# A nanobody against a phage head-tail adaptor

The binder covers a patch of a phage head-tail adaptor made up of a largely nonpolar N-terminal helix, the face of some neighbouring strands, and a charged loop. The binder is a nanobody (VHH), and it reaches this surface mainly through CDR2 and CDR3.

Target sequence: MQHAFERAVSCLFARLGVHGTYRLADGREIATRFISKQADVVEAFGESRLALATHRFDVLASTVPTPRDGERFTVNGQTYQVVGEPLADRDRLIWTLTGAPV

Starting nanobody: QVQLQESGGGLVQAGGSLRLSCAASERLSSDYSVGWFRQAPGREREFLAQILLKYNLPYYAESVKDRTTISRDNAKNTVYLEMNNLNADDTGIYFCAAANRTGKLTEEKVDYWGQGTQVTVSS

Predicted starting complex, target first:
């Protein structure tokens, strides 16, 4: 893995991401940045019809290496529970989490 | 099956610019990276630039970053490579590449290659 490219991705999260915390099953909390995919909610259904229960967030695998179904995270004061298996890309740089507000 | 078609190659004078287009035969999901490689005569194919579609995040090879821009249009089916201040070392076949991944593209990680377009820089 090239270090320069990894730094570019980290800078992206520093620029676009929102501070939050991820709570692991063992109780540790990790401060990291999340990139929200809330545009999917608007894109899919417009207003607030059916998409309000599902939110997607990207997080760096370097900070949260093994997210799990059922774990929780907080972004902008809202806590979410991870629903289903987090999705990693083929390079395992970024996790995509589906979160339900709790 | 995604097919990639390059265009915009040809003869360019030294000091000039090129603008290449890569059109995909179908809409690529946002999880794709699209990039450009080139192969000069007698050399290995080298990475030039890529764009990660989900964040519109460009990344450039250090050797060309000061004179190269990668971008895409709003339709998201076409990716462009612009390169300025061309010299004879820029002569070669330019290939569009796409892969369903977010990391740095290497020749081994590409899922789809274009056929390539010849760029020739003359003095």
């Amino acid at each position: 893995m090239q270090h320069a490219f990894e730094r570019a991705v980290s800078c992206l999260f520093a620029r676009l991401g929102v501070h939050g915390t991820y709570r692991l099953a063992d109780g540790r909390e990790i401060a990291t940045r999340f990139i929200s995919k809330q545009a999917d909610v608007v894109e899919a259904f417009g207003e607030s019809r059916l998409a309000l229960a599902t939110h997607r967030f990207d997080v760096l695998a370097s900070t949260v290496p093994t997210p799990r179904d059922g774990e929780r995270f907080t972004v902008n004061g809202q806590t979410y529970q991870v629903v289903g298996e987090p999705l990693a890309d083929r390079d395992r740089l970024i996790w995509t989490l589906t979160g339900a507000p709790v | 099956q995604v097919q990639l078609q390059e265009s915009g190659g040809g003869l360019v004078q030294a000091g000039g610019s090129l603008r290449l287009s890569c059109a995909a035969s179908e809409r690529l999901s946002s999880d794709y990276s699209v990039g450009w490689f080139r192969q000069a005569p007698g050399r290995e194919r080298e990475f030039l630039a890529q764009i990660l579609l989900k964040y519109n995040l460009p990344y450039y090879a250090e050797s060309v970053k000061d004179r190269t821009t990668i971008s895409r249009d709003n339709a998201k089916n076409t990716v462009y490579l612009e390169m300025n201040n061309l010299n004879a070392d820029d002569t070669g076949i330019y290939f569009c590449a796409a892969a369903n991944r977010t990391g740095k593209l290497t020749e081994e990680k590409v899922d789809y290659w274009g056929q390539g377009t010849q760029v020739t820089v003359s003095s």

All structures and binding effects described here are computed, not measured. Residues are numbered sequentially along each chain, not by an antibody scheme. Every mutation is in the binder, and each trial is compared with the incumbent, the best design up to that point.

## The charged loop and the rim of the helix

Trial 1, Arg101Gln + Asp111Gln, is predicted to bind far more weakly. In the starting CDR3, Arg101 lies against the target's Arg90 and Asp91 and forms a salt bridge with the latter, while Asp111 pairs with target Arg90. The variant has no reliable pose. Neutral glutamines can make neither salt bridge, a likely cause, though the two mutations cannot be judged separately.

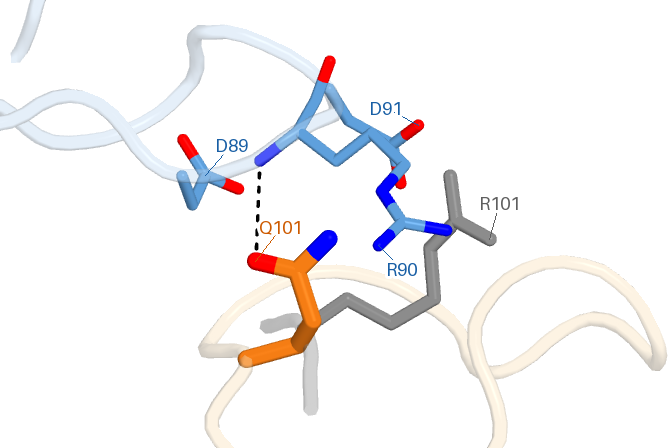
Arg101Gln beside target Asp89, Arg90 and Asp91, with the old side chain in gray, the new one in orange and target residues in blue. Throughout, dashed lines are the polar contacts of just the one model drawn; only those that persist from model to model count as bonds in the text.

In trial 2, Lys104Ile + Asp111Glu, predicted binding is much weaker. The binder's Lys104 normally rests on target Phe5, and no dependable pose remains to show what replaces that contact. Glutamate keeps the charge that faces target Arg90, so its extra length or the branched shape of isoleucine may be at fault.

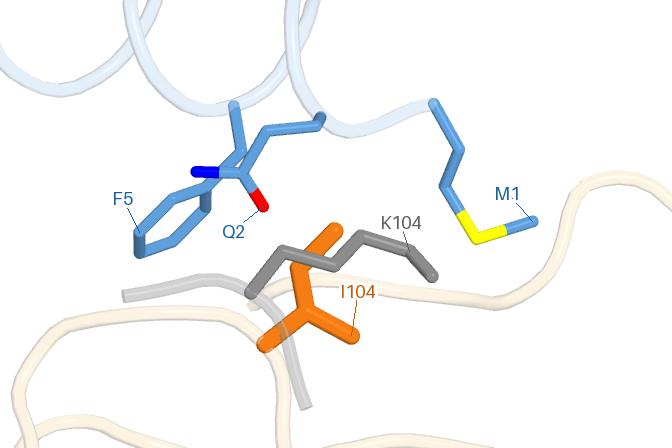
Lys104Ile near target Met1, Gln2 and Phe5.

Tyr55Leu, trial 3, is predicted to bind far more weakly. In CDR2, Tyr55 sits against target Leu12, Ile35 and Ile94, where helix meets strands, and hydrogen-bonds to target Asp58. Leucine is nonpolar but lacks both ring and hydroxyl, which may explain why the variant cannot be placed with confidence.

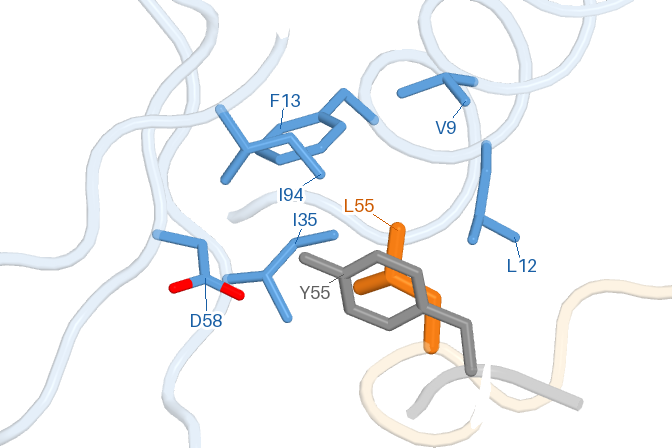
Tyr55Leu among target Val9, Leu12, Phe13, Ile35, Asp58 and Ile94.

Trial 4 combines Thr102Asn + Lys104Phe and is predicted to bind more weakly. The binder's Thr102 hydrogen-bonds to target Asp89 and lies against it and Ile94, whereas asparagine only grazes Asp89. Phe104 contacts target Gln2 and Phe5 and makes a backbone hydrogen bond to Asp91, but the binder's Arg101 and Gly103 lose their bonds to that aspartate. A looser hold on the loop seems to outweigh the new contacts.

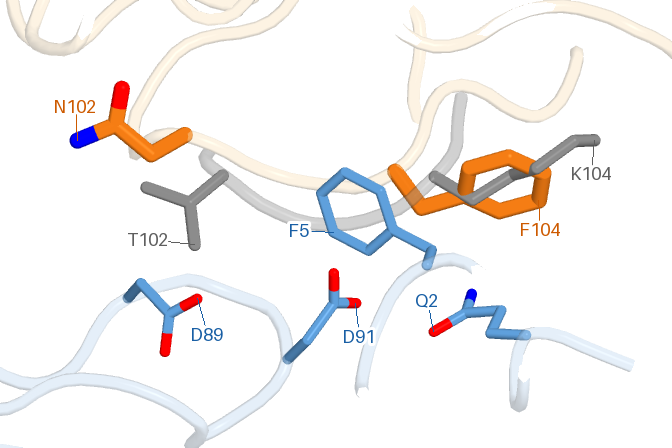
Thr102Asn + Lys104Phe near target Gln2, Phe5, Asp89 and Asp91, with the old binder laid onto the new pose.

With Gln50Tyr in trial 5, the nanobody is predicted to bind much more weakly. Gln50 in CDR2 only brushes target Phe5, so losing that contact hardly explains the absence of a convincing pose. The bulkier tyrosine may not fit.

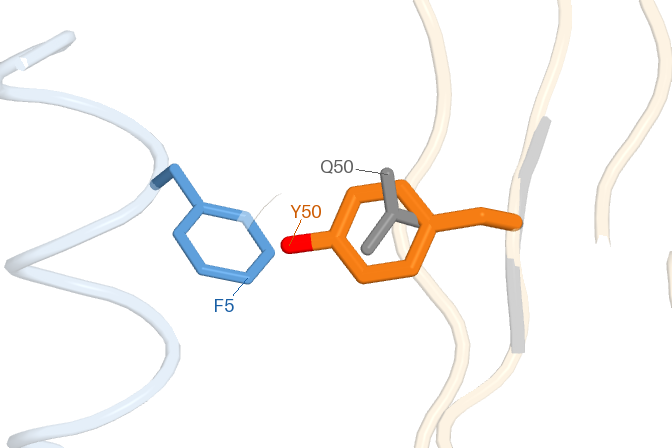
Gln50Tyr beside target Phe5, with the variant laid onto the earlier design's pose.

Trial 6, Asp111Lys, is predicted to bind far more weakly. A positive charge replaces the acid that pairs with target Arg90, and no trustworthy pose is found. This single mutation suggests that the charge at binder position 111 matters.

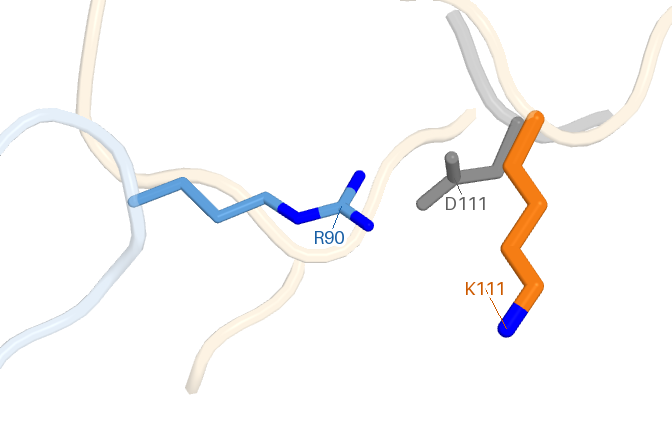
Asp111Lys beside target Arg90.

For trial 7, Tyr55Arg + Arg101Ile, the prediction is much weaker binding. One mutation brings charge to the nonpolar site around target Leu12, Ile35 and Ile94, and the other removes a salt bridge to target Asp91. Either could account for the uncertain pose.

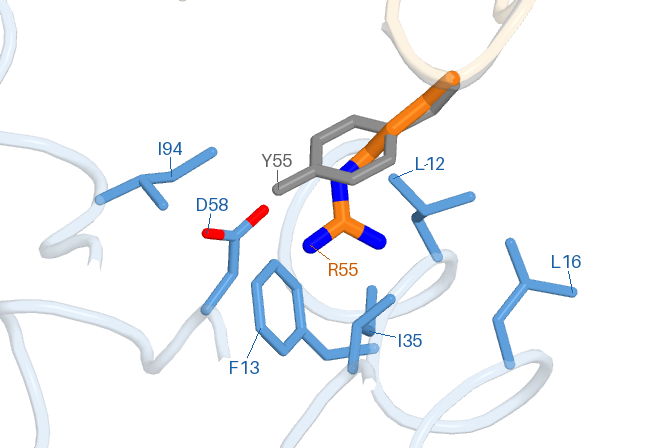
Tyr55Arg near target Leu12, Phe13, Leu16, Ile35, Asp58 and Ile94, with the variant laid onto the earlier design's pose.

## The start of the helix

Trial 8, Tyr59Ile + Lys104Ile, is predicted to bind far more weakly. The binder's Tyr59 covers target Ala4 and Phe5, and Lys104 also touches Phe5. A short, branched isoleucine may reach the helix poorly from either position, but the pose is too uncertain to tell.

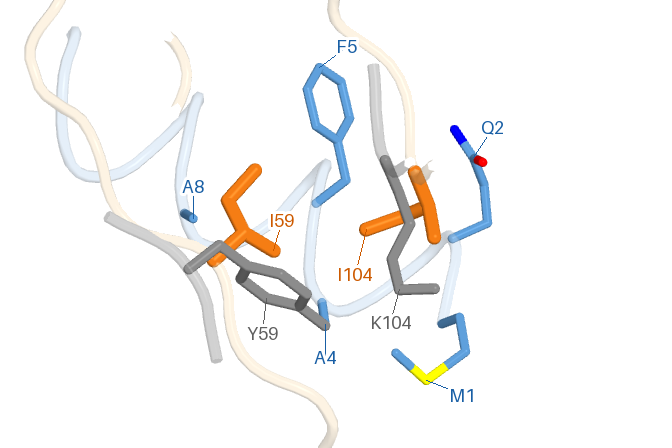
Tyr59Ile + Lys104Ile near target Met1, Gln2, Ala4, Phe5 and Ala8.

Lys104Phe alone, trial 9, is predicted to bind more tightly and becomes the incumbent. Lysine touches only target Phe5, while the new ring also lies against Met1 and Gln2, and the binder's framework Phe47 gains contact with Met1. A broad nonpolar face appears to suit this end of the helix. The result also points to Thr102Asn as the liability in trial 4.

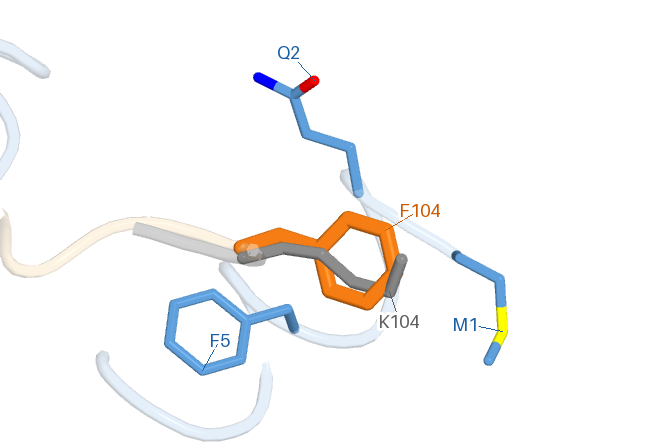
Lys104Phe beside target Met1, Gln2 and Phe5.

In trial 10, Gln50Leu + Phe104His, the variant is predicted to bind much more weakly. Both original side chains rest on target Phe5 in the incumbent, and the variant lacks a credible pose. Histidine is smaller and more polar than phenylalanine, and leucine lacks glutamine's amide, so either may disturb the fit.

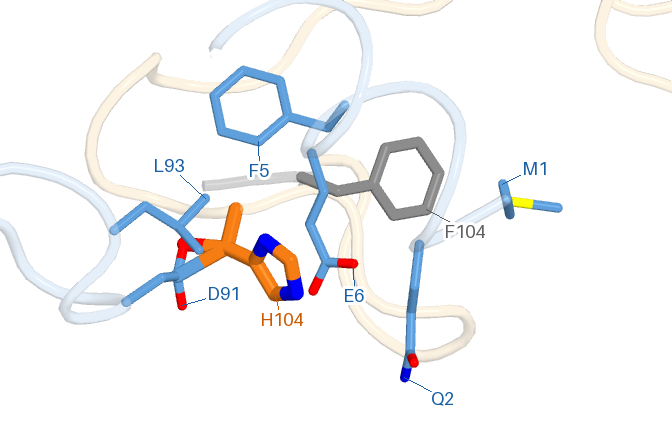
Phe104His near target Met1, Gln2, Phe5, Glu6, Asp91 and Leu93.

Arg101Asn + Phe104Tyr, trial 11, is predicted to bind far more weakly. The binder's Asn101 hydrogen-bonds to the target backbone at Ala88 and Arg90 but gives up the salt bridge to Asp91. Tyr104 keeps target Gln2 and Phe5, yet both it and the binder's Phe47 lose Met1. The added backbone bonds apparently do not make up for these losses.

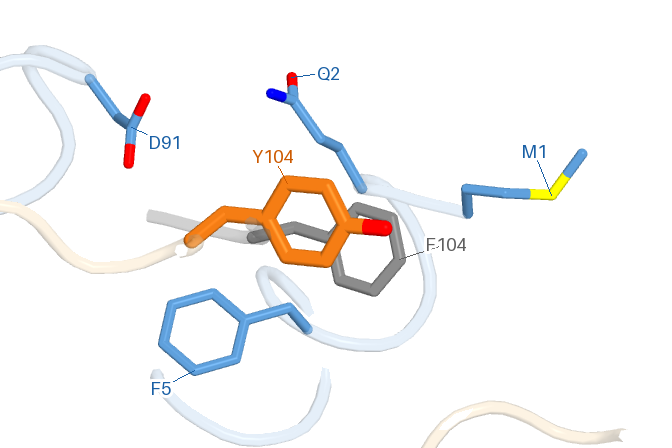
Phe104Tyr near target Met1, Gln2, Phe5 and Asp91.

Trial 12, Phe104Ser, is predicted to bind more weakly. Serine hydrogen-bonds to target Glu6 and the backbone of Gln2, but it no longer covers Met1 or Phe5. Polar bonds seem an incomplete substitute for the ring's packing.

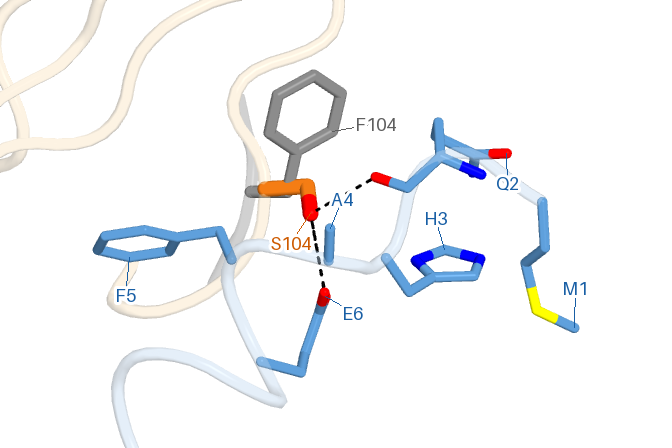
Phe104Ser beside the target stretch from Met1 to Glu6.

## The strands and their borders

With Lys54Arg + Leu57Phe, trial 13 is predicted to bind more tightly, and both mutations enter the incumbent. In CDR2, Arg54 keeps the salt bridge to target Asp58 and adds a hydrogen bond to Thr96, despite the like charge of target Lys37 nearby. Phe57 lies on target Ala8 and Leu12, where leucine touched Val9 and Leu12, and the binder's Leu52 now meets target Phe5. The gain could come from arginine's wider hydrogen bonding, the larger ring, or both.

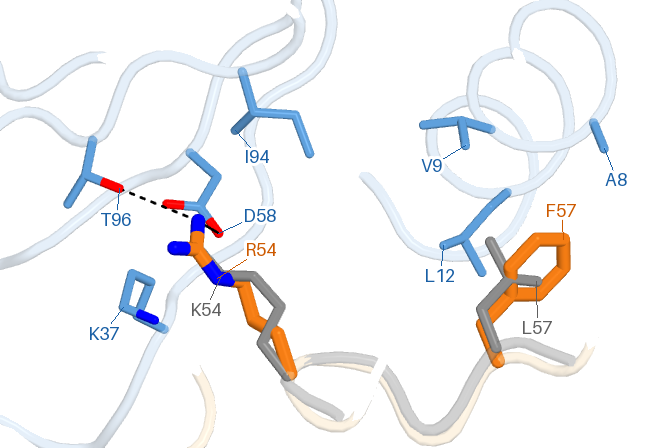
Lys54Arg + Leu57Phe near target Ala8, Val9, Leu12, Lys37, Asp58, Ile94 and Thr96.

Predicted binding is far weaker for trial 14, Tyr55Arg. The incumbent's tyrosine contacts target Leu12, Phe13, Ile35 and Ile94, and without it no reliable pose emerges. Arginine could in principle pair with target Asp58, but it probably fits these nonpolar surroundings poorly.

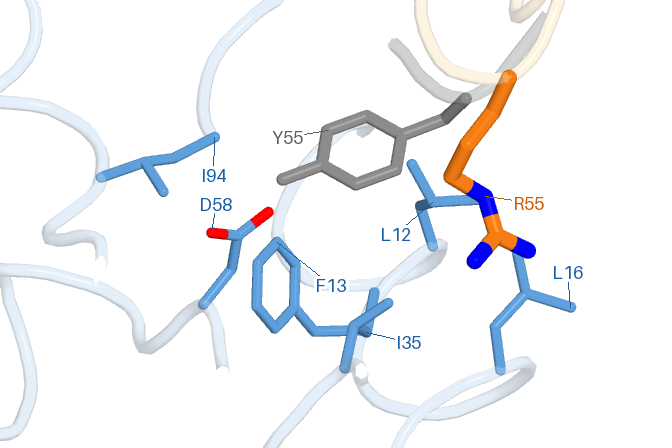
Tyr55Arg among target Leu12, Phe13, Leu16, Ile35, Asp58 and Ile94, with the variant laid onto the earlier design's pose.

Trial 15, Asn100Asp + Thr102Leu, is predicted to bind more tightly and takes over as the incumbent. In CDR3, Asn100 hardly reaches target Arg90, whereas aspartate forms a salt bridge with it. Leu102 gives up threonine's hydrogen bond to target Asp89 but packs against both Asp89 and Ile94, the latter a contact the preceding incumbent lacks. Both changes plausibly help, though neither is tested alone.

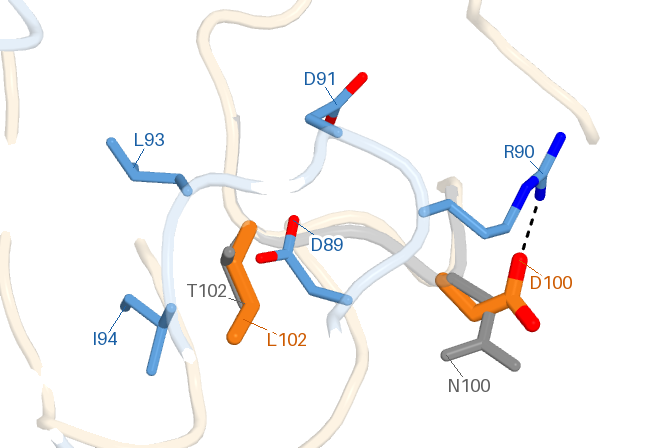
Asn100Asp + Thr102Leu near target Asp89, Arg90, Asp91, Leu93 and Ile94.

Leu52Val + Thr106Ser, trial 16, is predicted to bind about as tightly as the incumbent, which stays. Valine in CDR2 still touches target Phe5, and neither residue at CDR3 position 106 makes a lasting target contact, consistent with the neutral result.

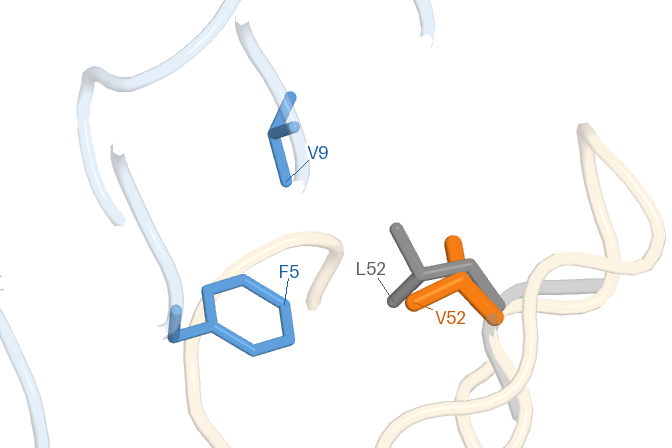
Leu52Val beside target Phe5 and Val9.

In trial 17, Tyr55Val is predicted to bind much more weakly. Of the tyrosine's target partners, valine keeps only Leu12, losing Phe13, Ile35, Ile94 and the hydrogen bond to Asp58. The binder's Asp100 also loses its salt bridge to target Arg90, although CDR3 gains backbone bonds to the loop. Underfilling this site seems to shift the wider interface.

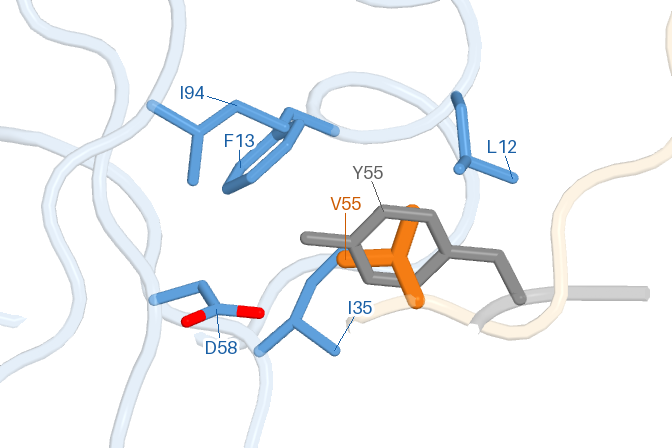
Tyr55Val among target Leu12, Phe13, Ile35, Asp58 and Ile94.

Trial 18, Tyr55Val + Lys109His, is predicted to bind far more weakly. Along with the tyrosine, it removes the CDR3 lysine that forms a salt bridge with target Asp91, and the pose is unresolved. Since valine alone is so costly, the histidine's share is unknown.

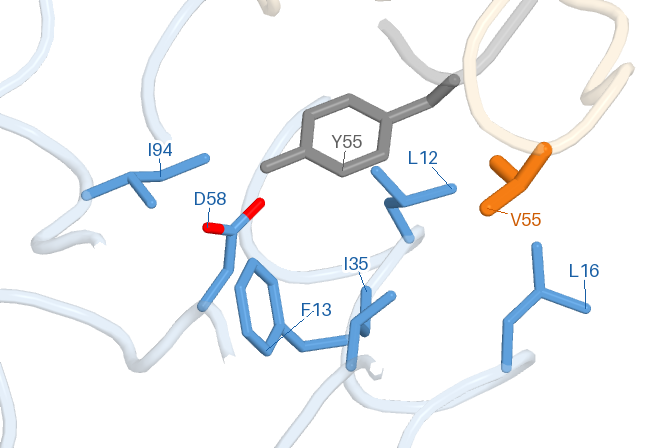
Tyr55Val near target Leu12, Phe13, Leu16, Ile35, Asp58 and Ile94.

## What the target favors

The best design comes from trial 15 and carries Lys54Arg + Leu57Phe + Asn100Asp + Thr102Leu + Lys104Phe. It has a confidently modelled interface and is predicted to bind far more tightly than the starting nanobody.

Final nanobody: QVQLQESGGGLVQAGGSLRLSCAASERLSSDYSVGWFRQAPGREREFLAQILLRYNFPYYAESVKDRTTISRDNAKNTVYLEMNNLNADDTGIYFCAAADRLGFLTEEKVDYWGQGTQVTVSS

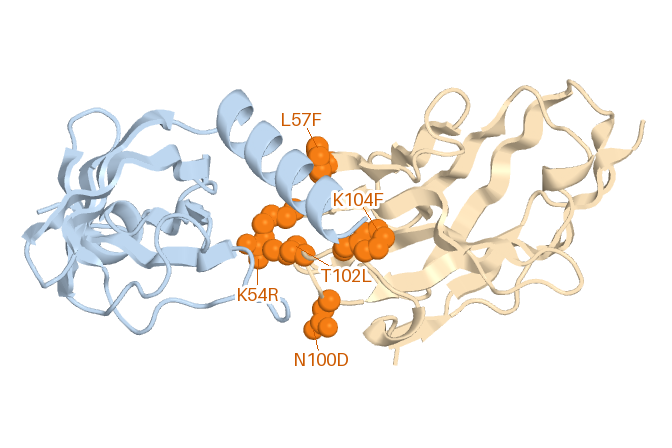
The whole final complex, with the target in pale blue, the binder in pale orange and side chains that differ from the start as orange spheres.

Along the target's helix, the predictions favor aromatic cover: binder Phe104 over Met1, Gln2 and Phe5, Tyr59 over Ala4, Phe5 and Ala8, and Phe57 over Ala8 and Leu12. Between helix and strands they favor binder Tyr55, which fills a nonpolar site while hydrogen-bonding to target Asp58, with binder Arg54 bonding to the same acid and to target Thr96.

At the loop they favor complementary charges, with binder Asp100 and Asp111 facing target Arg90, and binder Arg101 and Lys109 facing target Asp91. Binder Leu102 adds nonpolar contact with target Ile94. Support for binder positions 54, 57, 59, 100, 101, 102 and 109 comes only from contacts and paired mutations.

Binder positions 52 and 106 appear to tolerate conservative changes. The predictions argue against smaller aliphatic or charged residues at binder position 55, tyrosine at 50, asparagine at 102, serine in place of the ring at 104, and a positive charge at 111.